Side-chain swaps in a nanobody against a HEPN domain protein

The target was a HEPN domain-containing protein from Lachnospiraceae.

Target sequence: MQRIDPERKNHIQEGFILVQPTLLAIAKADLITAERLVDSDNKYIKHQAAYMTQQSIEKTLKYLIDLKTGSQPWGHDLEKLIRLAKSSGILIPETIDKHKTLYSSWEAVTRYYPQAIIRRDMIQKAITATKDWHYRLKNEGIK

Starting nanobody, numbered sequentially along the chain: DVQLQASGGGSVQAGGSLRLSCVASQNLSDSTIVGWYRQVPGSQRERVALILSRRIDYAGSVEGRFTISRDNAKNSIYLQMNNLKPEDSAVYYCRALDNGNYWGQGTQVTVSS

Here is the predicted structure of the unmutated complex.
């Protein structure tokens, strides 16, 4: 996601600008999407809210690890990403660390668990923790 | 497209000093995260120092010995490295990070016993 577009010259010459957003910028957008969906009465839309929350956490982790190491890790497994983040000296919010297995599972919810009930309050708890995390990062100058 | 040109590497004896420089081809915003990373062949790249908007972060192994700075008038990022140790030997890369992700080509630092 953070790769520099080698065709930057071309997009300027074509009269429009293609700006590659940071992973954190995308993670913030994913979280806003989750917030807009979480109060739906439709369980499949709530599945999308959970999925977008997991995506937000994943991208946040990958961005912070990249800042520490200069390399963006792969994969969707939040437990693995959290272990890597901790070994790099990154502080993980308590709520996210405590529920990392649950939040990690939301990546595949539509595919494997179309009939699952994901409680609104569990999604909202994750959204709130992630939003607070993004706010703290902003105050530290991480954008 | 921002290009970063790193320089100032070389060979020194342990206890010596070096100053690395990195010149950007365009002005960098005050809010752009800038910094230095280093890599020993076969190892993962690691952060040495970052200038964030309200703070400077150093790797624990270099704190007190290295000083990062920037000079926006010269589009330059610097790393003053004092009391160098053999374990500081690496290729040093400067980086600028905002909406884009820009890397310098690297400069070799070699510290002998």
């Amino acid at each position: 996601m953070q790769r520099i577009d080698p065709e930057r010259k071309n997009h300027i010459q074509e009269g429009f600008i293609l700006v590659q957003p940071t992973l954190l910028a995308i993670a913030k957008a994913d979280l806003i999407t989750a917030e807009r969906l979480v109060d739906s009465d439709n369980k499949y839309i709530k599945h999308q809210a959970a999925y977008m929350t997991q995506q937000s956490i994943e991208k946040t982790l990958k961005y912070l690890i990249d800042l520490k190491t200069g390399s963006q890790p792969w994969g969707h497994d939040l437990e693995k990403l959290i272990r890597l983040a901790k070994s790099s000296g990154i502080l993980i919010p308590e709520t996210i660390d405590k529920h990392k297995t649950l939040y990690s599972s939301w990546e595949a919810v539509t595919r494997y668990y179309p009939q699952a009930i994901i409680r609104r309050d569990m999604i909202q708890k994750a959204i709130t923790a992630t939003k607070d995390w993004h706010y703290r990062l902003k105050n530290e100058g991480i954008k | 497209d921002v290009q970063l040109q790193a320089s100032g590497g070389g060979s020194v004896q342990a206890g010596g000093s070096l100053r690395l420089s990195c010149v950007a081809s365009q002005n960098l915003s005050d809010s752009t995260i800038v910094g230095w990373y280093r890599q020993v062949p076969g190892s993962q790249r690691e952060r040495v120092a970052l200038i964030l908007s309200r703070r400077i972060d150093y790797a624990g192994s270099v704190e007190g010995r290295f000083t990062i700075s920037r000079d926006n008038a010269k589009n330059s990022i610097y790393l003053q490295m004092n009391n160098l140790k053999p374990e500081d030997s690496a290729v040093y890369y400067c980086r600028a990070l905002d909406n884009g992700n820009y890397w310098g080509q690297g400069t070799q630092v070699t510290v002998s016993s």

All structures here were predicted, and the binding outcomes were computed from their interfaces rather than measured.

Round 1 made the swap R95K in the binder's CDR3, where Arg95 formed a salt bridge with the target's Asp66 and hydrogen-bonded to its backbone. Predicted affinity decreased sharply, and the starting design remained the reference. The variant could not be placed reliably on the target. Lysine keeps the charge, so arginine's longer reach and branched hydrogen-bonding group probably mattered.

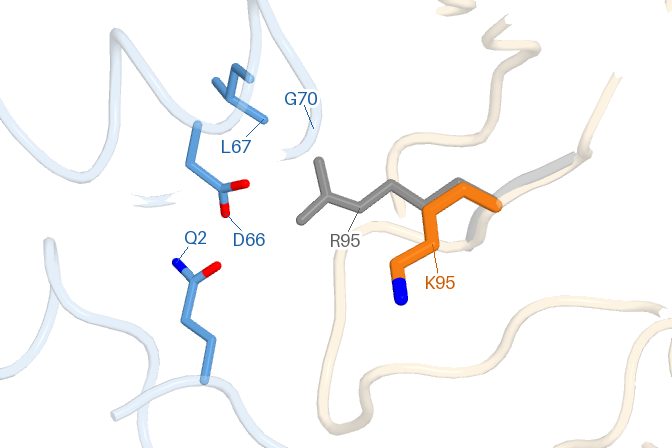
R95K laid onto the earlier pose near target Asp66 and Leu67, with the old side chain gray, the new one orange and target residues blue. Only one of the repeated predictions is pictured each time, with dashes for its possible hydrogen bonds; the text counts only contacts that most of the models share.

Round 2 tried G100L at a CDR3 glycine that only grazed the target's Gln20. Predicted affinity increased, making this the reference. Leu100 packed against target Val19 and Pro21, plausibly covering a hydrophobic patch that glycine had left open. The pose also shifted: binder Asp57 gained a salt bridge to target Lys68, and binder Asn101 a backbone hydrogen bond to Gln20, so the benefit may have extended beyond local packing.

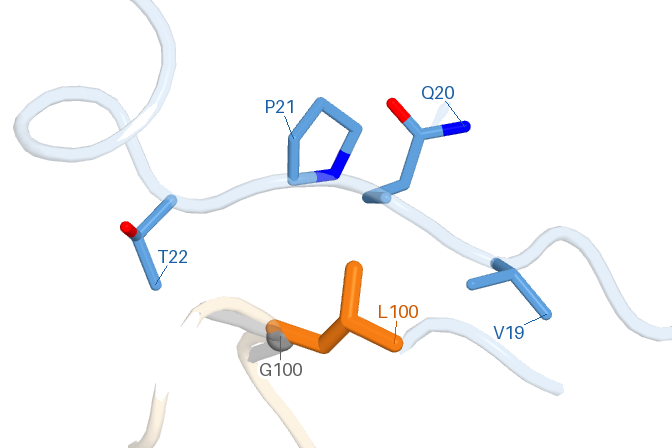
G100L beside target Val19, Gln20 and Pro21, with the old binder laid onto the new pose.

In round 3, S53I replaced a CDR2 serine that lay in faint contact with target Glu140 and Gly141. The swap decreased predicted affinity and was dropped. Ile53 packed on target Gly141 and Lys143, but binder Ile33 and Leu50 lost their contacts with target Ile142 and Leu67, respectively. The added bulk may have displaced more useful packing.

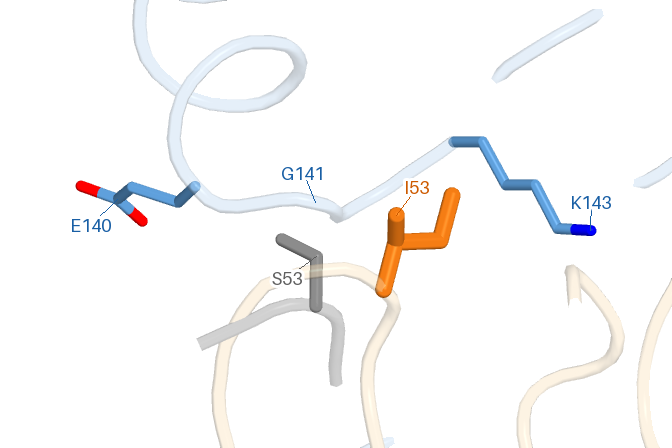
S53I beside target Glu140, Gly141 and Lys143.

Round 4 combined L52Y in CDR2 with N99G in CDR3. Leu52 had brushed target Glu140 and Ile142, while Asn99 shared a backbone hydrogen bond with target Thr22. Together the swaps increased predicted affinity, and both entered the reference. Tyr52 packed on Ile142 and hydrogen-bonded to target Lys68, a double role suited to a ring bearing a hydroxyl. Gly99 kept the Thr22 bond, which needs no side chain. The pose shifted again, pairing binder Asp98 with target Lys143. Neither swap could be credited alone.

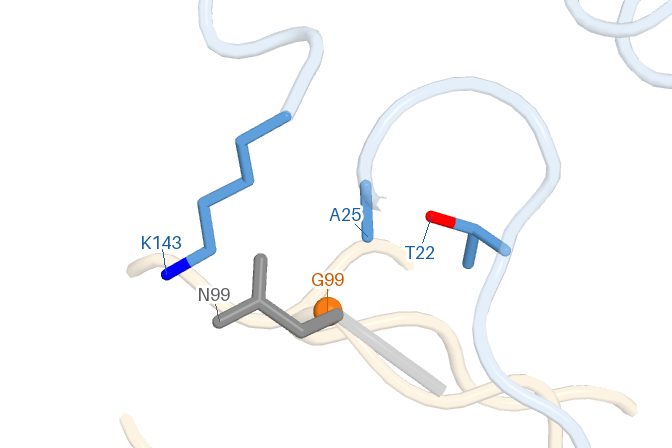
N99G near target Thr22, Ala25 and Lys143.

Round 5 introduced N101D in CDR3, where Asn101 made its backbone bond with target Gln20. An increase in predicted affinity followed, and the swap was kept. Asp101 preserved the bond and added packing on target Thr22. That contact may have helped, but the new negative charge sat near the target's acidic Asp66, so the contacts did not fully explain the gain.

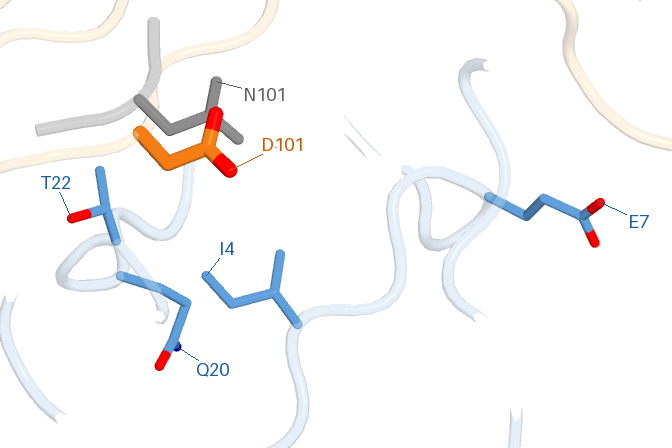
N101D with target Glu7, Gln20 and Thr22.

Round 6 tested D57G at the CDR2 aspartate that formed a salt bridge with target Lys68. Predicted affinity decreased steeply, so Asp57 stayed. Gly57 made no lasting contact, and binder Arg47 lost its packing on target Thr69. The charge pair was probably a major anchor, though glycine may also have loosened the backbone.

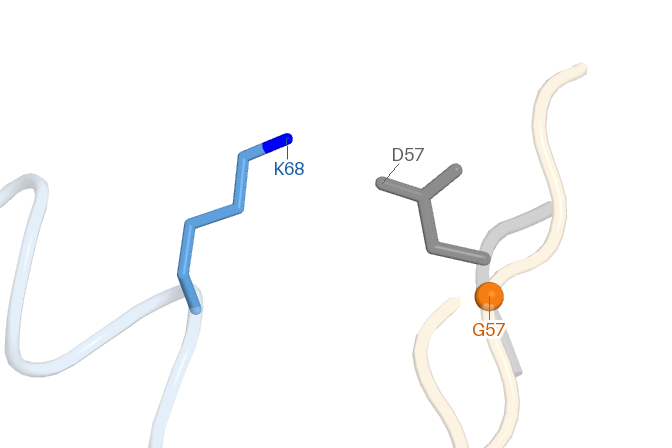
D57G opposite target Lys68.

The swap in round 7 was I33F, at a CDR1 isoleucine resting on target Ile142. It brought a large decrease in predicted affinity and was discarded. Phe33 packed on target Leu67 instead, while binder Leu50 lost Leu67 and binder Leu97 traded target Thr22 for it. The rigid ring likely disturbed a cluster already well filled by aliphatic side chains.

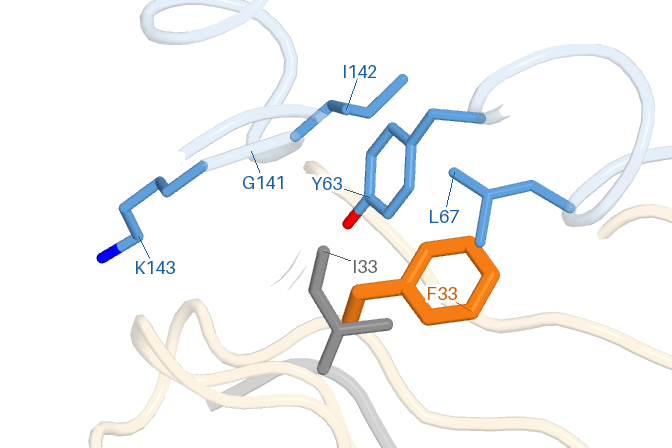
I33F among target Tyr63, Leu67 and Ile142.

Round 8 made L97Y in CDR3, where Leu97 packed against target Thr22 and Tyr63. Predicted affinity decreased greatly, leaving the reference as it was. No trustworthy binding pose emerged. One possibility is that tyrosine was too long, or its tip too polar, for the space leucine occupied.

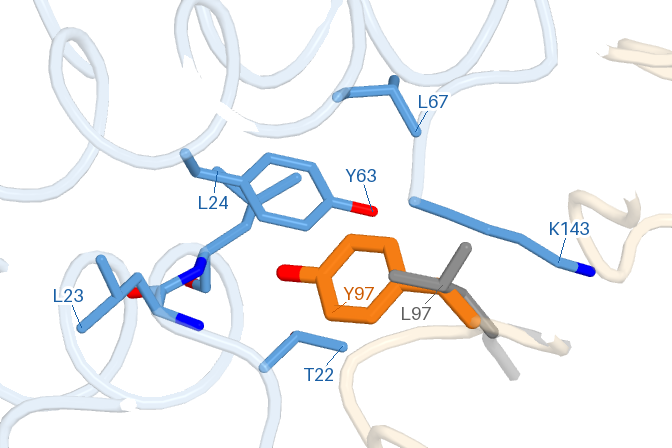
L97Y laid onto the earlier pose, near target Thr22, Tyr63 and Leu67.

In round 9, G99I replaced the CDR3 glycine whose backbone bonded to target Thr22. Predicted affinity decreased, and Gly99 was retained. Ile99 kept the bond and even added packing on target Ala25, although binder Gln44 lost a hydrogen bond to target Ser71. A branched side chain may have strained the loop by more than the extra contact repaid.

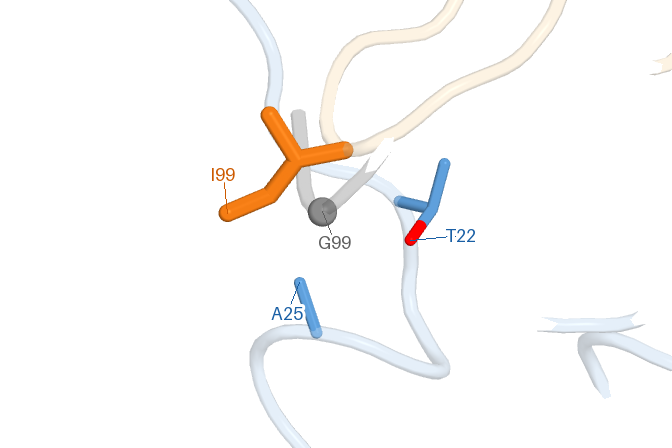
G99I beside target Thr22 and Ala25.

Round 10 returned to binder Ser53, still just skimming target Glu140 and Gly141, with S53G. This increased predicted affinity and gave a new reference. Gly53 had the same faint contacts. Binder Leu97 regained target Leu67 and binder Gln44 lost its Ser71 bond, but both changes had also accompanied I33F and G99I, so they explained little. Considered alongside S53I, the result suggested that this position favored minimal bulk or a flexible backbone.

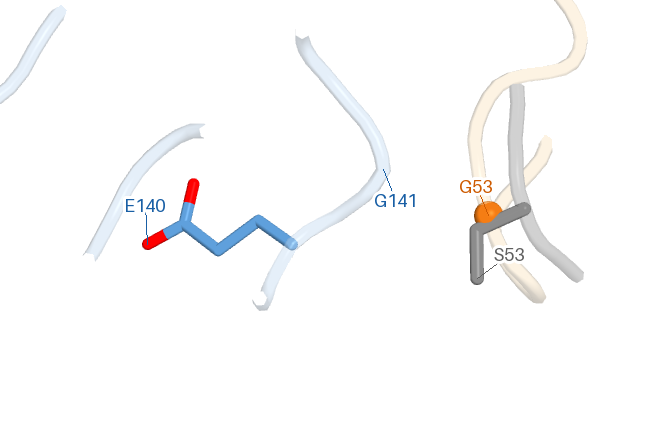
S53G next to target Glu140 and Gly141.

Round 11 applied R55K to a CDR2 arginine that leaned on target Glu140. Predicted affinity was essentially unchanged, and the reference stood. Lys55 held no consistent contact, suggesting that the arginine's packing had contributed little.

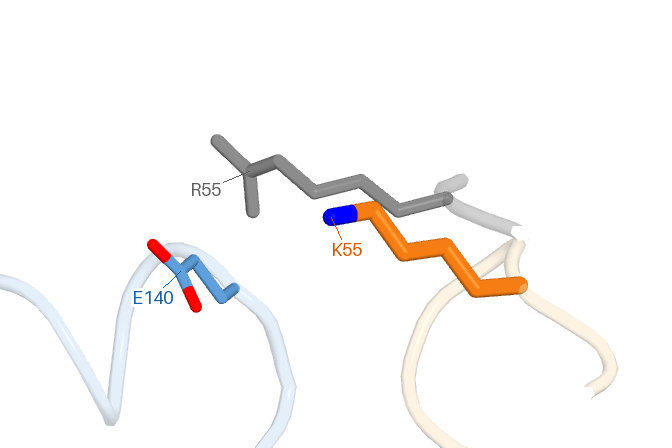
R55K near target Glu140.

Round 12 tried S31G in CDR1, where Ser31 hydrogen-bonded to target Lys143. Predicted affinity held about level, and the swap was not adopted. Gly31 scarcely reached Lys143, while binder Arg45 gained a salt bridge to target Glu7 and binder Trp103 packed on target Ile4. Either the serine's bond was worth little or these gains offset its loss.

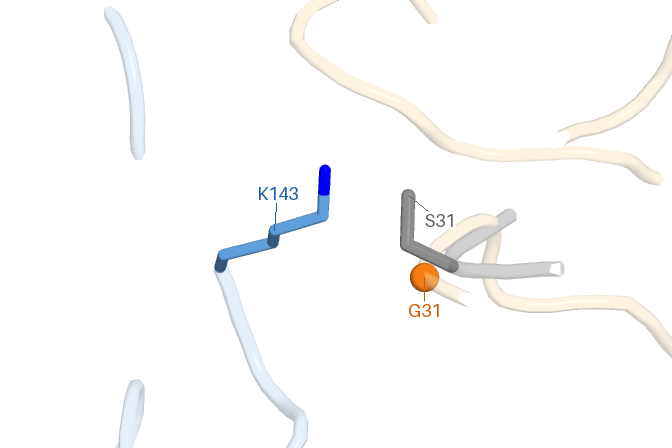
S31G near target Lys143.

Round 13 paired Y52F with G53Y in CDR2. Tyr52 had hydrogen-bonded to target Lys68 and packed on both it and Ile142, while Gly53 lightly touched target Glu140 and Gly141. The pair decreased predicted affinity substantially, and neither was kept. Phe52 packed on target Leu67 and Ile142 but lacked the hydroxyl to bond with Lys68, and Tyr53 found no stable partner. The lost bond, the bulk at position 53, or both could have been responsible.

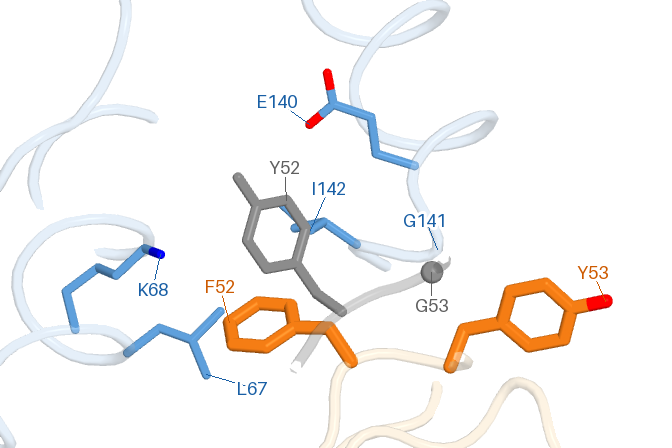
Y52F and G53Y with target Leu67, Lys68, Glu140, Gly141 and Ile142.

In round 14, R54S changed a CDR2 arginine that had no persistent contact with the target. Predicted affinity stayed much the same, as did the reference. Ser54 made no regular contact either, consistent with a position outside the interface.

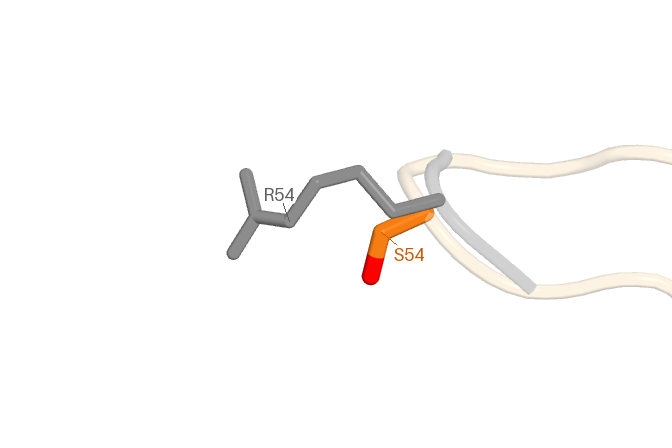
R54S, with no target residue close enough to be drawn.

Round 15 combined R95K and D98Y in CDR3. Arg95 held its salt bridge to target Asp66, and Asp98 by then only grazed target Lys143. There was a steep decrease in predicted affinity, and the variant was set aside. Its position on the target was uncertain. R95K alone had done the same in round 1, so it was the likelier cause, and the effect of D98Y remained unknown.

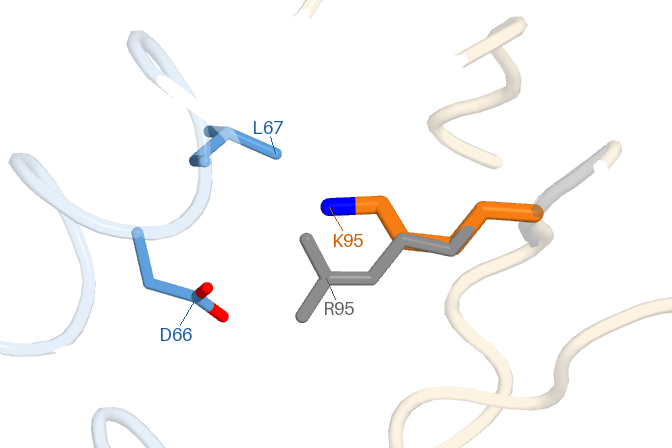
R95K laid onto the earlier pose, beside target Asp66 and Leu67.

The best design was the reference from round 10, carrying L52Y, S53G, N99G, G100L and N101D. Its interface was modelled with confidence, and its predicted affinity had increased greatly over the start.

Final sequence: DVQLQASGGGSVQAGGSLRLSCVASQNLSDSTIVGWYRQVPGSQRERVALIYGRRIDYAGSVEGRFTISRDNAKNSIYLQMNNLKPEDSAVYYCRALDGLDYWGQGTQVTVSS

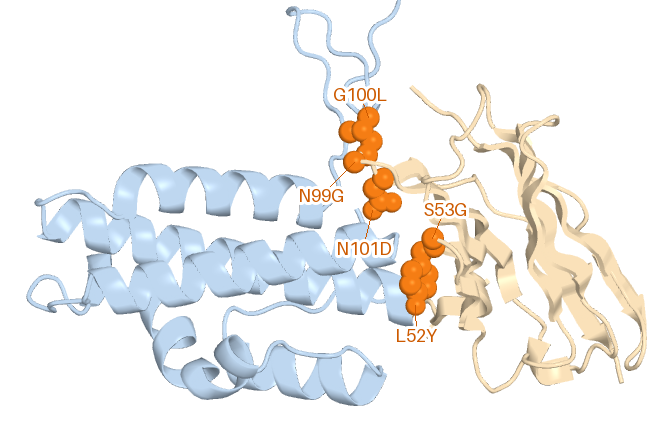
The final complex, with the target pale blue, the binder pale orange and the changed side chains as orange spheres.

For this target, the predictions favored two charged anchors on the binder: arginine at 95 for target Asp66, and aspartate at 57 for target Lys68. Binder Tyr52 also engaged Lys68, though its contribution was never isolated. They favored aliphatic packing, with binder Leu100 on target Val19 and Pro21, binder Leu97 on Thr22, Tyr63 and Leu67, and binder Ile33 beside Leu67. In CDR3, Gly99 and Asp101 were the preferred residues for the backbone bonds to target Thr22 and Gln20, and in CDR2 glycine suited position 53. Binder positions 31, 54 and 55 tolerated the swaps tried. The changes to avoid, by these predictions, were lysine at 95, removal of the acidic side chain at 57, aromatic rings at 33 or 97, and bulky side chains at 53 or 99, even when they added contacts.